# A nanobody against a helix-turn-helix protein from Peptacetobacter hiranonis

A phenylalanine presents its aromatic ring from one helix of the target, a DNA-binding helix-turn-helix protein from Peptacetobacter hiranonis. A nanobody (VHH) was modeled against this surface, and a script made replacements in the best design so far, called the baseline. All structures were computed, and every verdict on binding was a prediction drawn from the modeled interface, not a measurement.

Target sequence, possibly a single domain: MEVQILKNEKLKRLRLRNGFTQESLANKANMKPSTYVKKENGITKFTVEEAFIISQILGCRIEDIFLNTKQPNGYKKEGN

Starting nanobody: QVQLVESGGGLVQAGGSLRLSCAASGRTSSISLTGWFRQAPGKEREFVAAIILSSGITYYADSVKGRFTISRDNAKNTVYLQMNSLKPEDTAVYYCAALIESESDDDYGGIIVYWGQGTQVTVSS

Backbone model:
Amino acid sequence: MEVQILKNEKLKRLRLRNGFTQESLANKANMKPSTYVKKENGITKFTVEEAFIISQILGCRIEDIFLNTKQPNGYKKEGN
Amino acid sequence: QVQLVESGGGLVQAGGSLRLSCAASGRTSSISLTGWFRQAPGKEREFVAAIILSSGITYYADSVKGRFTISRDNAKNTVYLQMNSLKPEDTAVYYCAALIESESDDDYGGIIVYWGQGTQVTVSS
């Protein structure tokens, strides 16, 4: 139950919108499909490198998929 | 927490070179990847180059491959972007970013991003 709450629904939506199965995206990102499935489902976390590669494949910004809880309001130009 | 300070921007003629620096302070040992991104007026921020700090593996946007080189000095907590053969379309504010794996299970995706203030690069033709 709690694993589904942490499930990355935005990643899933973007993956499907870009025409990837979990297997095909995993292969393109040089990940085992079983590892990708666990991470998309929130069972384990993506590493920084995995998240970065996936964001490049999907043509989106890493912060749009992989939330940053340390950002105050989501503006990239705000001071820090 | 991590603070990033970019430097090395400026005005340069097409075909010229610049070297950007991104100096990190704070909890720098937690940084997994440091990257360079850029934003031209009226455009979305785009990826330029990244380096995995532990392994030295690098990534580049297609538009900069062969012209830009990202490198690191882990002892100085500094990442560099050597920009050669600069073109007017490289004109942008360049930002460095530090990506950190979150320790909290409450974070979606588990990635934290810290951004620098940006440094202007202007390439005249």

Numbering runs sequentially along each chain, without an antibody scheme. That phenylalanine, target F52, was met by binder L33 in CDR1, framework F47, and A50 and Y59 in CDR2. CDR3 reached target K45, V48, F66 and their neighbors. All replacements below were in the binder.

## 1. Positions 107, 108 and 112

The first variant changed CDR3: D to E at position 107, Y to F at 108 and I to G at 112. D107 had no lasting contact, Y108 grazed target I5, L6 and F66, and I112 lay against target K70.

The set was predicted to be harmless, and the baseline stood. In a shifted pose, E107 met target N68 and F108 met I65 and F66, while G112 only brushed L67. Gains and losses may have canceled.

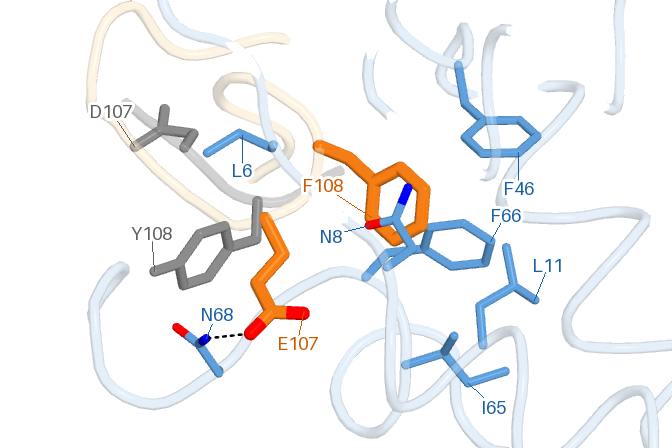
Y to F at 108 and D to E at 107 near target I65, F66 and N68, with old side chains gray, new ones orange and target residues blue. The close-ups each come from a single predicted structure, whose polar contacts are dashed; some don't hold up in repeat predictions, and the text doesn't count them.

## 2. Positions 32, 99 and 109

S to Y at position 32 in CDR1 accompanied L to F at 99 and G to N at 109 in CDR3. S32 and L99 touched target V48, L99 also reached I62, and G109 skimmed K45 and F66.

The calculation disfavored this variant and could not place it reliably. The added rings may have crowded target V48.

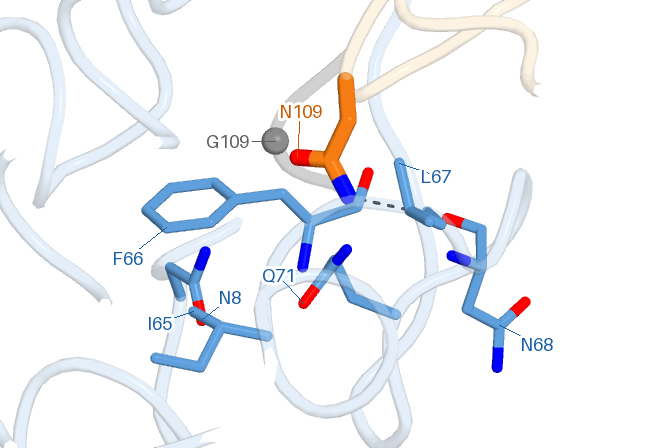
G to N at 109, with target F66, L67 and N68.

## 3. Positions 111, 113 and 114

CDR3 received I to N at position 111, V to T at 113 and Y to L at 114. I111 rested against target V48, A51 and F66, while V113 and Y114 grazed N68 and K70, respectively.

These replacements were predicted to be harmful. No dependable pose emerged, perhaps because asparagine brought a polar amide into a nonpolar patch.

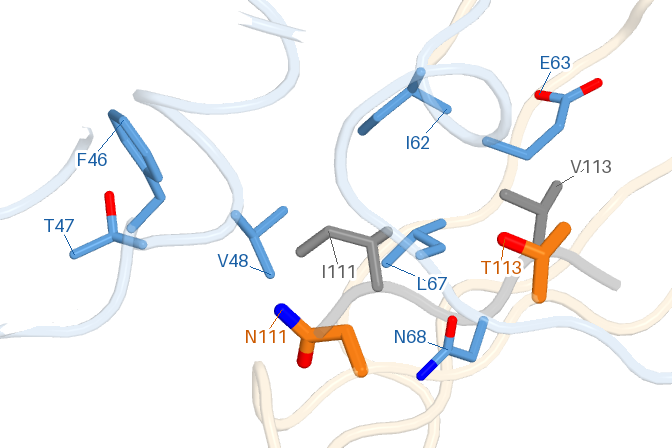
I to N at 111 and V to T at 113, with target V48, I62 and L67.

## 4. Positions 99, 101 and 104

This variant carried L to Y at position 99, E to M at 101 and S to L at 104, all in CDR3. L99 touched target V48 and I62. E101 lay against target T47 and V48 and hydrogen-bonded to the V48 backbone, while the S104 backbone bonded to target K45.

The calculation was indifferent, so the baseline remained. The pose moved and those hydrogen bonds disappeared, but Y99 kept the leucine's partners, M101 touched target V48, and I111 gained target I62. Nonpolar contact may have offset the polar losses.

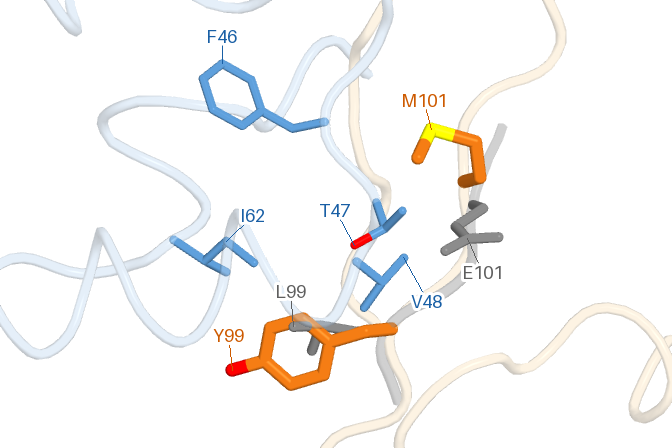
E to M at 101 and L to Y at 99, with target T47, V48 and I62.

## 5. Positions 33, 108 and 111

L to M at position 33 joined Y to N at 108 and I to T at 111. L33 spanned target V48 and F52, Y108 made only glancing contacts, and I111 covered target V48, A51 and F66.

The combination was predicted to destabilize the complex. Its pose was uncertain, though the smaller, more polar threonine plausibly suited the patch less well.

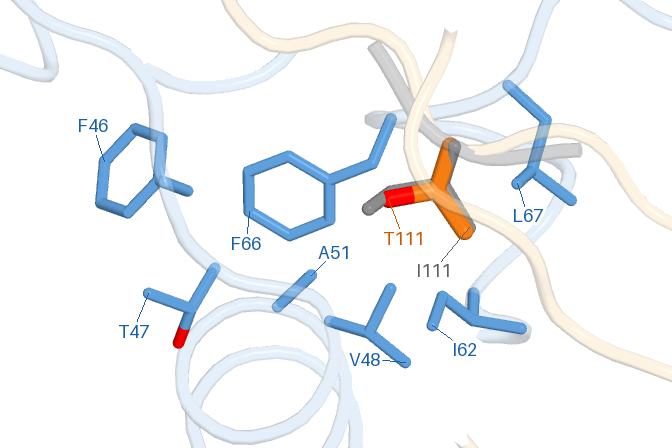
I to T at 111, with target V48, A51 and F66.

## 6. Positions 100 and 108

The replacements were I to M at position 100 and Y to D at 108, both in CDR3. I100 brushed target V48, and Y108 brushed I5, L6 and F66.

Favored by the calculation, this variant became the baseline. M100 remained marginal, but in a shifted pose D108 met target N68 and bonded through its backbone to K7. Binder I111 gained a backbone-to-backbone hydrogen bond with target N68, while S102 lost its bond to K45. A small acid may have suited this polar, lysine-bearing surface, although neither replacement was tested alone.

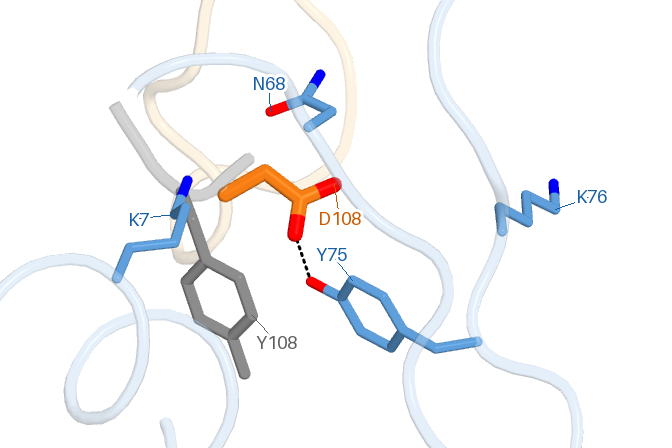
Y to D at 108 near target K7 and N68, with the old binder laid onto the new pose.

## 7. Positions 32, 50 and 59

S to K at position 32 came with A to L at 50 and Y to W at 59. S32 touched target V48, A50 and Y59 touched F52, and Y59 hydrogen-bonded to E49.

The variant was predicted to be harmful and yielded no trustworthy pose. Tryptophan lacks tyrosine's hydroxyl, and the added bulk may have crowded target F52.

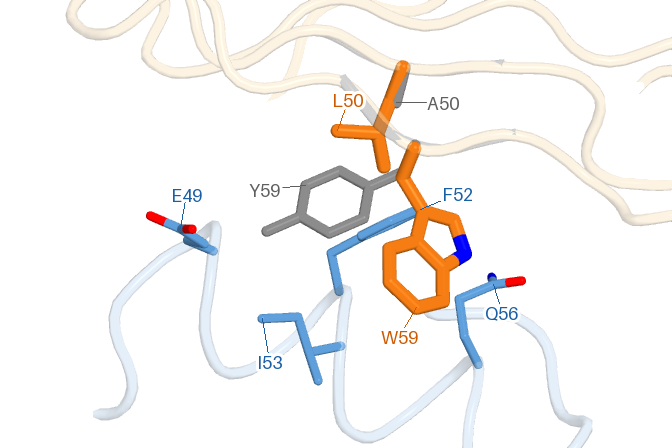
Y to W at 59 and A to L at 50 near target E49 and F52, with the variant laid onto the earlier pose.

## 8. Positions 111, 112 and 114

Here I to N at position 111 was combined with I to F at 112 and Y to G at 114. I111 touched target V48 and L67 and paired its backbone with F66 and N68. I112 grazed target N68, and Y114 had no regular partner.

The calculation strongly disfavored the set, leaving its placement unresolved. Lost nonpolar contact at 111 was again a plausible cause.

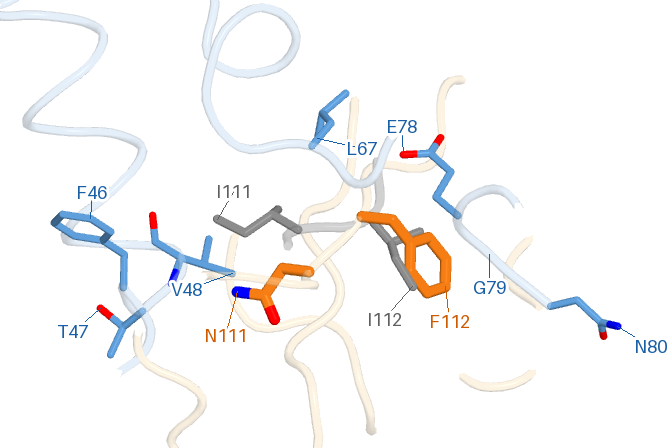
I to N at 111 and I to F at 112 near target V48 and L67, with the variant laid onto the earlier pose.

## 9. Positions 33, 107 and 114

The script introduced L to Y at position 33, D to Q at 107 and Y to W at 114. Only L33 had steady contacts, with target V48 and F52.

A large destabilization of the complex was predicted. No reliable pose was found, but suspicion fell on the bulkier ring at 33, the one position already engaged.

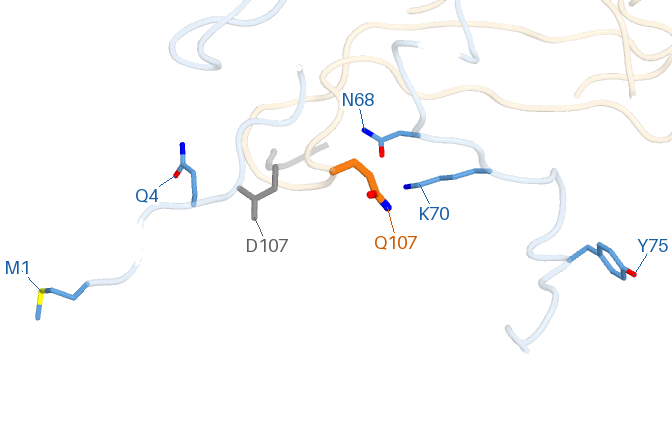
D to Q at 107, with target Q4, N68 and K70.

## 10. Positions 102 and 114

CDR3 took S to K at position 102 and Y to R at 114. S102 skimmed target K45 and N68, while Y114 had no lasting contact.

The pair was predicted to be harmful. Neither new side chain found a firm partner, and as the pose moved, L33 lost target V48 and I111 lost its backbone bond to N68. Positive charge may have been unwelcome near the target's lysines.

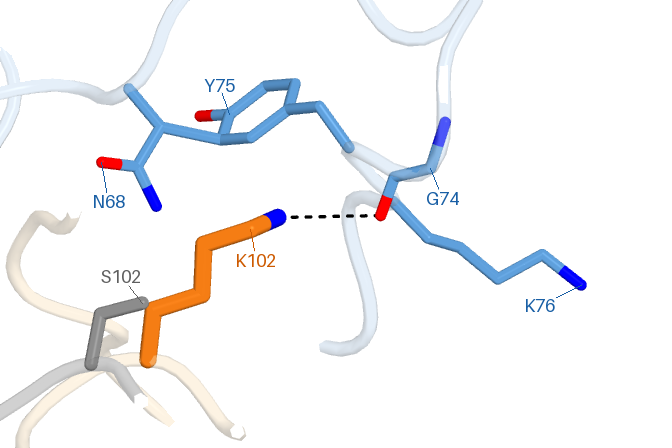
S to K at 102, with target N68, Y75 and K76.

## 11. Positions 50, 112 and 113

This variant combined A to G at position 50, I to L at 112 and V to M at 113. A50 touched target F52, I112 grazed N68, and V113 rested on L67.

It was predicted to stabilize the complex greatly and became the baseline. L112 met target N68 and Q71, while M113 touched E63 and L67 and bonded through its backbone to Q71. The backbones of binder S102 and D106 gained bonds to target K45 and K70, respectively. G50 made no steady contact, and binder F47 lost target Q56. Methionine's reach may have helped, but its share was not isolated.

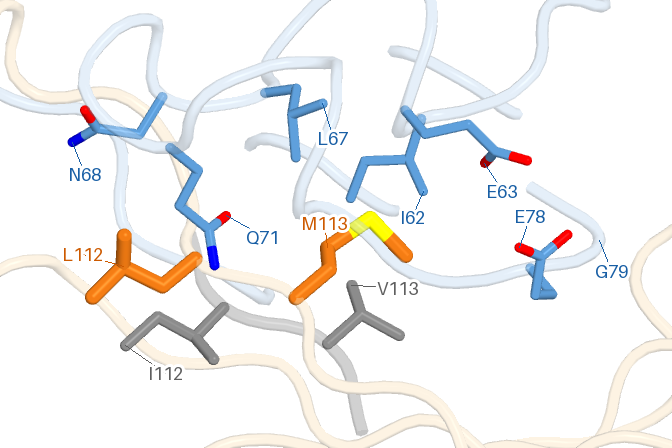
V to M at 113 and I to L at 112, with target E63, L67, N68 and Q71.

## 12. Positions 101, 110 and 111

E to R at position 101 accompanied G to R at 110 and I to L at 111. E101 held target T47 and V48, the G110 backbone bonded to N68, and I111 touched V48, A51 and F66 while pairing with the F66 and N68 backbones.

The calculation heavily disfavored them. In a shifted pose, R101 bonded to the target F46 backbone, R110 only grazed K70, and L111 touched V48, I62 and L67 without the backbone pairing. Bonds to target K45 and K70 vanished too. The arginines may have displaced CDR3, a loss that new contacts with target I53 and Q56 did not offset.

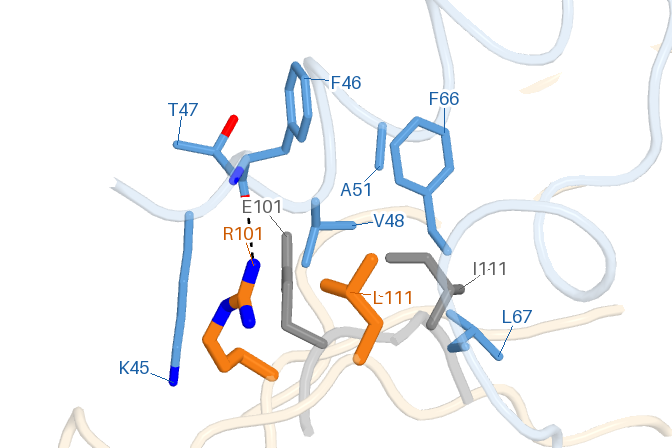
I to L at 111 and E to R at 101, with target F46, V48 and L67.

## 13. Positions 103, 110 and 111

The replacements were E to I at position 103, G to P at 110 and I to R at 111. E103 brushed target K45, G110 bonded to N68, and I111 lay on V48, A51 and F66.

This set was predicted to be very harmful, and its pose could not be settled. Proline restricts the backbone and lacks an amide hydrogen, while arginine would bring charge into a nonpolar patch; either might have been responsible.

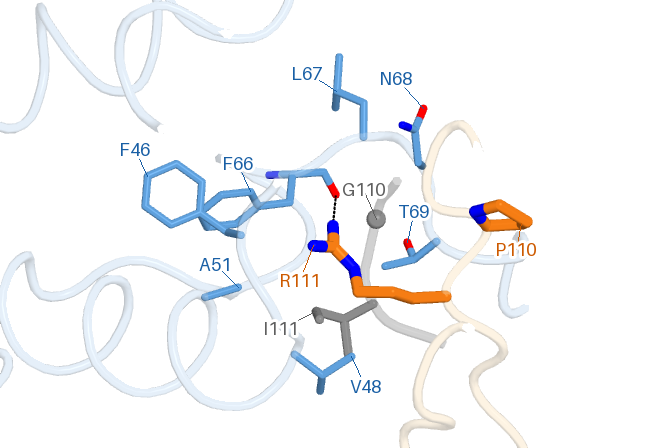
I to R at 111 and G to P at 110, with target V48, F66 and N68.

## 14. Positions 57, 112 and 114

I to T at position 57 in CDR2 joined L to I at 112 and Y to N at 114. I57 grazed target E49, L112 touched N68 and Q71, and Y114 skimmed Q71.

Predicted to be helpful, all three passed into the baseline. T57 and the restored I112 kept the same partners, N114 had none, and binder D106 lost its bond to target K70. These contacts did not explain the gain.

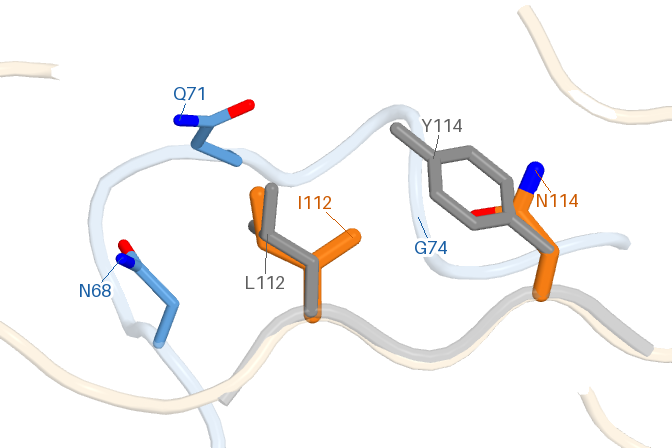
L to I at 112 and Y to N at 114, with target N68 and Q71.

## 15. Positions 52 and 109

I to M at position 52 in CDR2 was paired with G to L at 109. Binder I52 touched target E49, and G109 lightly brushed Q4, K45 and N68.

The pair was predicted to destabilize the complex severely. M52 kept target E49 and L109 made only faint contacts, but binder D107 and G110 lost hydrogen bonds to target N68, and D108 lost one to the T69 backbone. Losses on both sides of 109 suggested that the loop needed glycine's small size or flexibility.

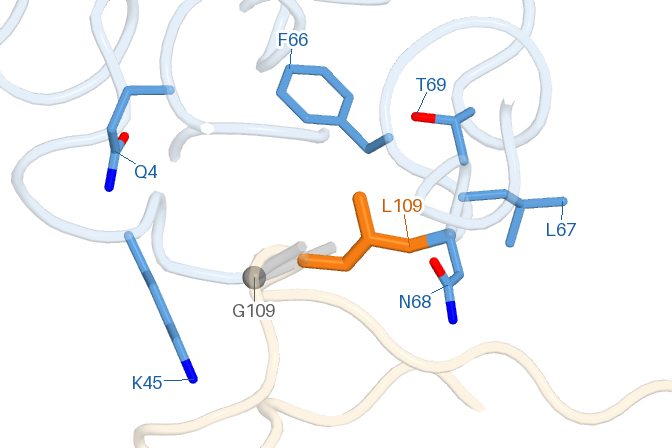
G to L at 109, with target K45, F66, N68 and T69.

## 16. Positions 33, 107 and 111

This variant had L to W at position 33, D to Q at 107 and I to F at 111. L33 touched target F52, D107 bonded to N68 and touched K70, and I111 contacted V48, I62 and F66.

It was strongly disfavored by the calculation, which offered no credible pose. The aromatic rings may have been too large for spaces that aliphatic side chains had filled.

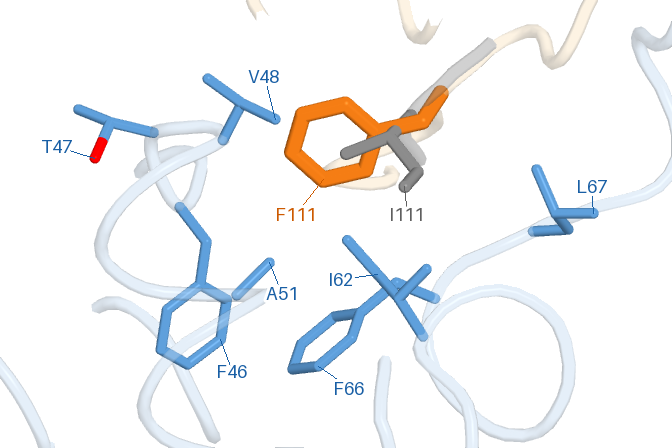
I to F at 111, with target V48, I62 and F66.

## 17. Positions 104 and 108

S to N at position 104 came with D to Y at 108. The S104 backbone bonded to target K45. D108 touched target Q4, K7, N68 and T69 and bonded to the T69 backbone.

The calculation disfavored the pair. N104 preserved its bond, but the pose shifted and Y108 moved to target L6 and N8. Binder D107 and G110 lost their bonds to target N68, and I111 its bond to F66. Aspartate had probably helped hold this stretch in place.

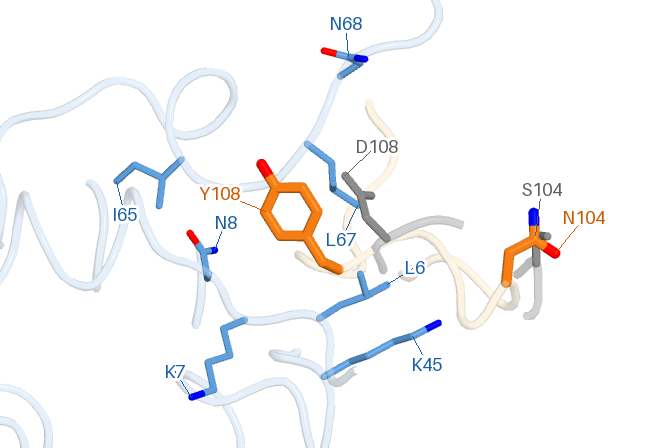
D to Y at 108 and S to N at 104, with target L6, N8 and K45.

## 18. Positions 101, 111 and 113

CDR3 received E to Y at position 101, I to V at 111 and M to R at 113. E101 held target T47 and V48, I111 touched V48, I62 and F66, and M113 lay along I62, E63 and L67.

The changes were predicted to be highly harmful, and no pose was dependable. Each altered an established contact, so the losses may have accumulated.

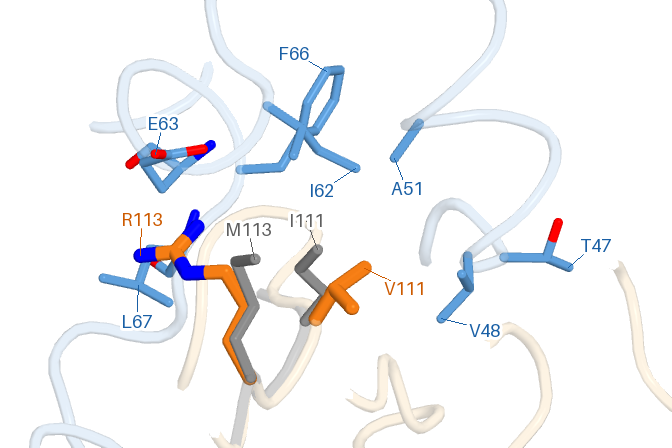
I to V at 111 and M to R at 113 near target V48, I62 and L67, with the variant laid onto the earlier pose.

## 19. Positions 108 and 114

D to Y at position 108 was combined with N to Y at 114. D108 sat among target Q4, K7, N68 and T69, while N114 had no regular partner.

The variant was predicted to destabilize the complex. The pose moved, Y108 met target K7 and G42, and G110 lost its bond to target N68. Since Y114 also lacked a partner, removal of the aspartate was the likelier cause.

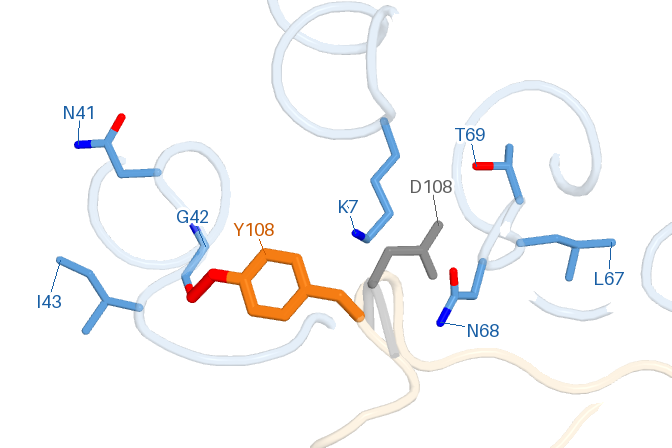
D to Y at 108, with target K7, G42 and N68.

## The resulting design

Variant 14 was the best overall: QVQLVESGGGLVQAGGSLRLSCAASGRTSSISLTGWFRQAPGKEREFVAGIILSSGTTYYADSVKGRFTISRDNAKNTVYLQMNSLKPEDTAVYYCAALMESESDDDDGGIIMNWGQGTQVTVSS

It differed from the start by A to G at position 50, I to T at 57, I to M at 100, Y to D at 108, V to M at 113 and Y to N at 114. The calculation favored it greatly over the start, though with only moderate confidence in the interface.

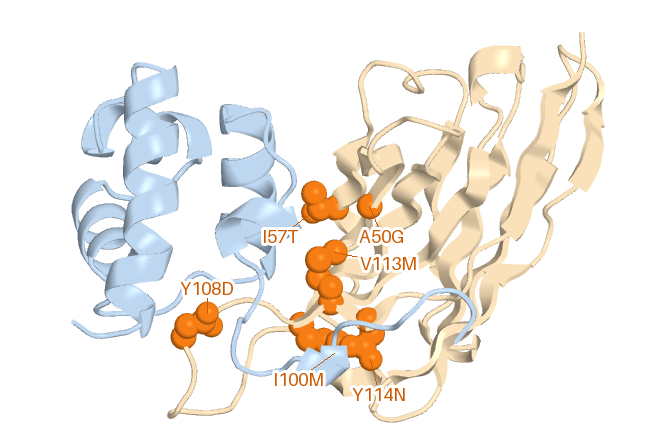
The final complex, with the target pale blue, the binder pale orange and the side chains that differ from the start as orange spheres.

## What the predictions favored

Against target V48, I62, F66 and L67, the predictions favored nonpolar side chains: isoleucine at binder 111, methionine at 113, and leucine at 99, where tyrosine was also tolerated. Every variant that replaced I111 was disfavored, although each carried other replacements. Target F52 was covered by binder L33, F47 and Y59, with Y59 also bonding to target E49.

Along target N68 and T69, the favored CDR3 carried aspartates at 107 and 108 and glycines at 109 and 110, supporting hydrogen bonds that continued through the I111 backbone. Binder E101 and S104 added bonds to target V48 and K45, though one variant gave these up without predicted cost.

Because replacements came in groups, the cautions remain inferences. The predictions argued against aromatic bulk at binder 33, added positive charge in CDR3, loss of the glycines at 109 and 110, and a return to tyrosine at 108.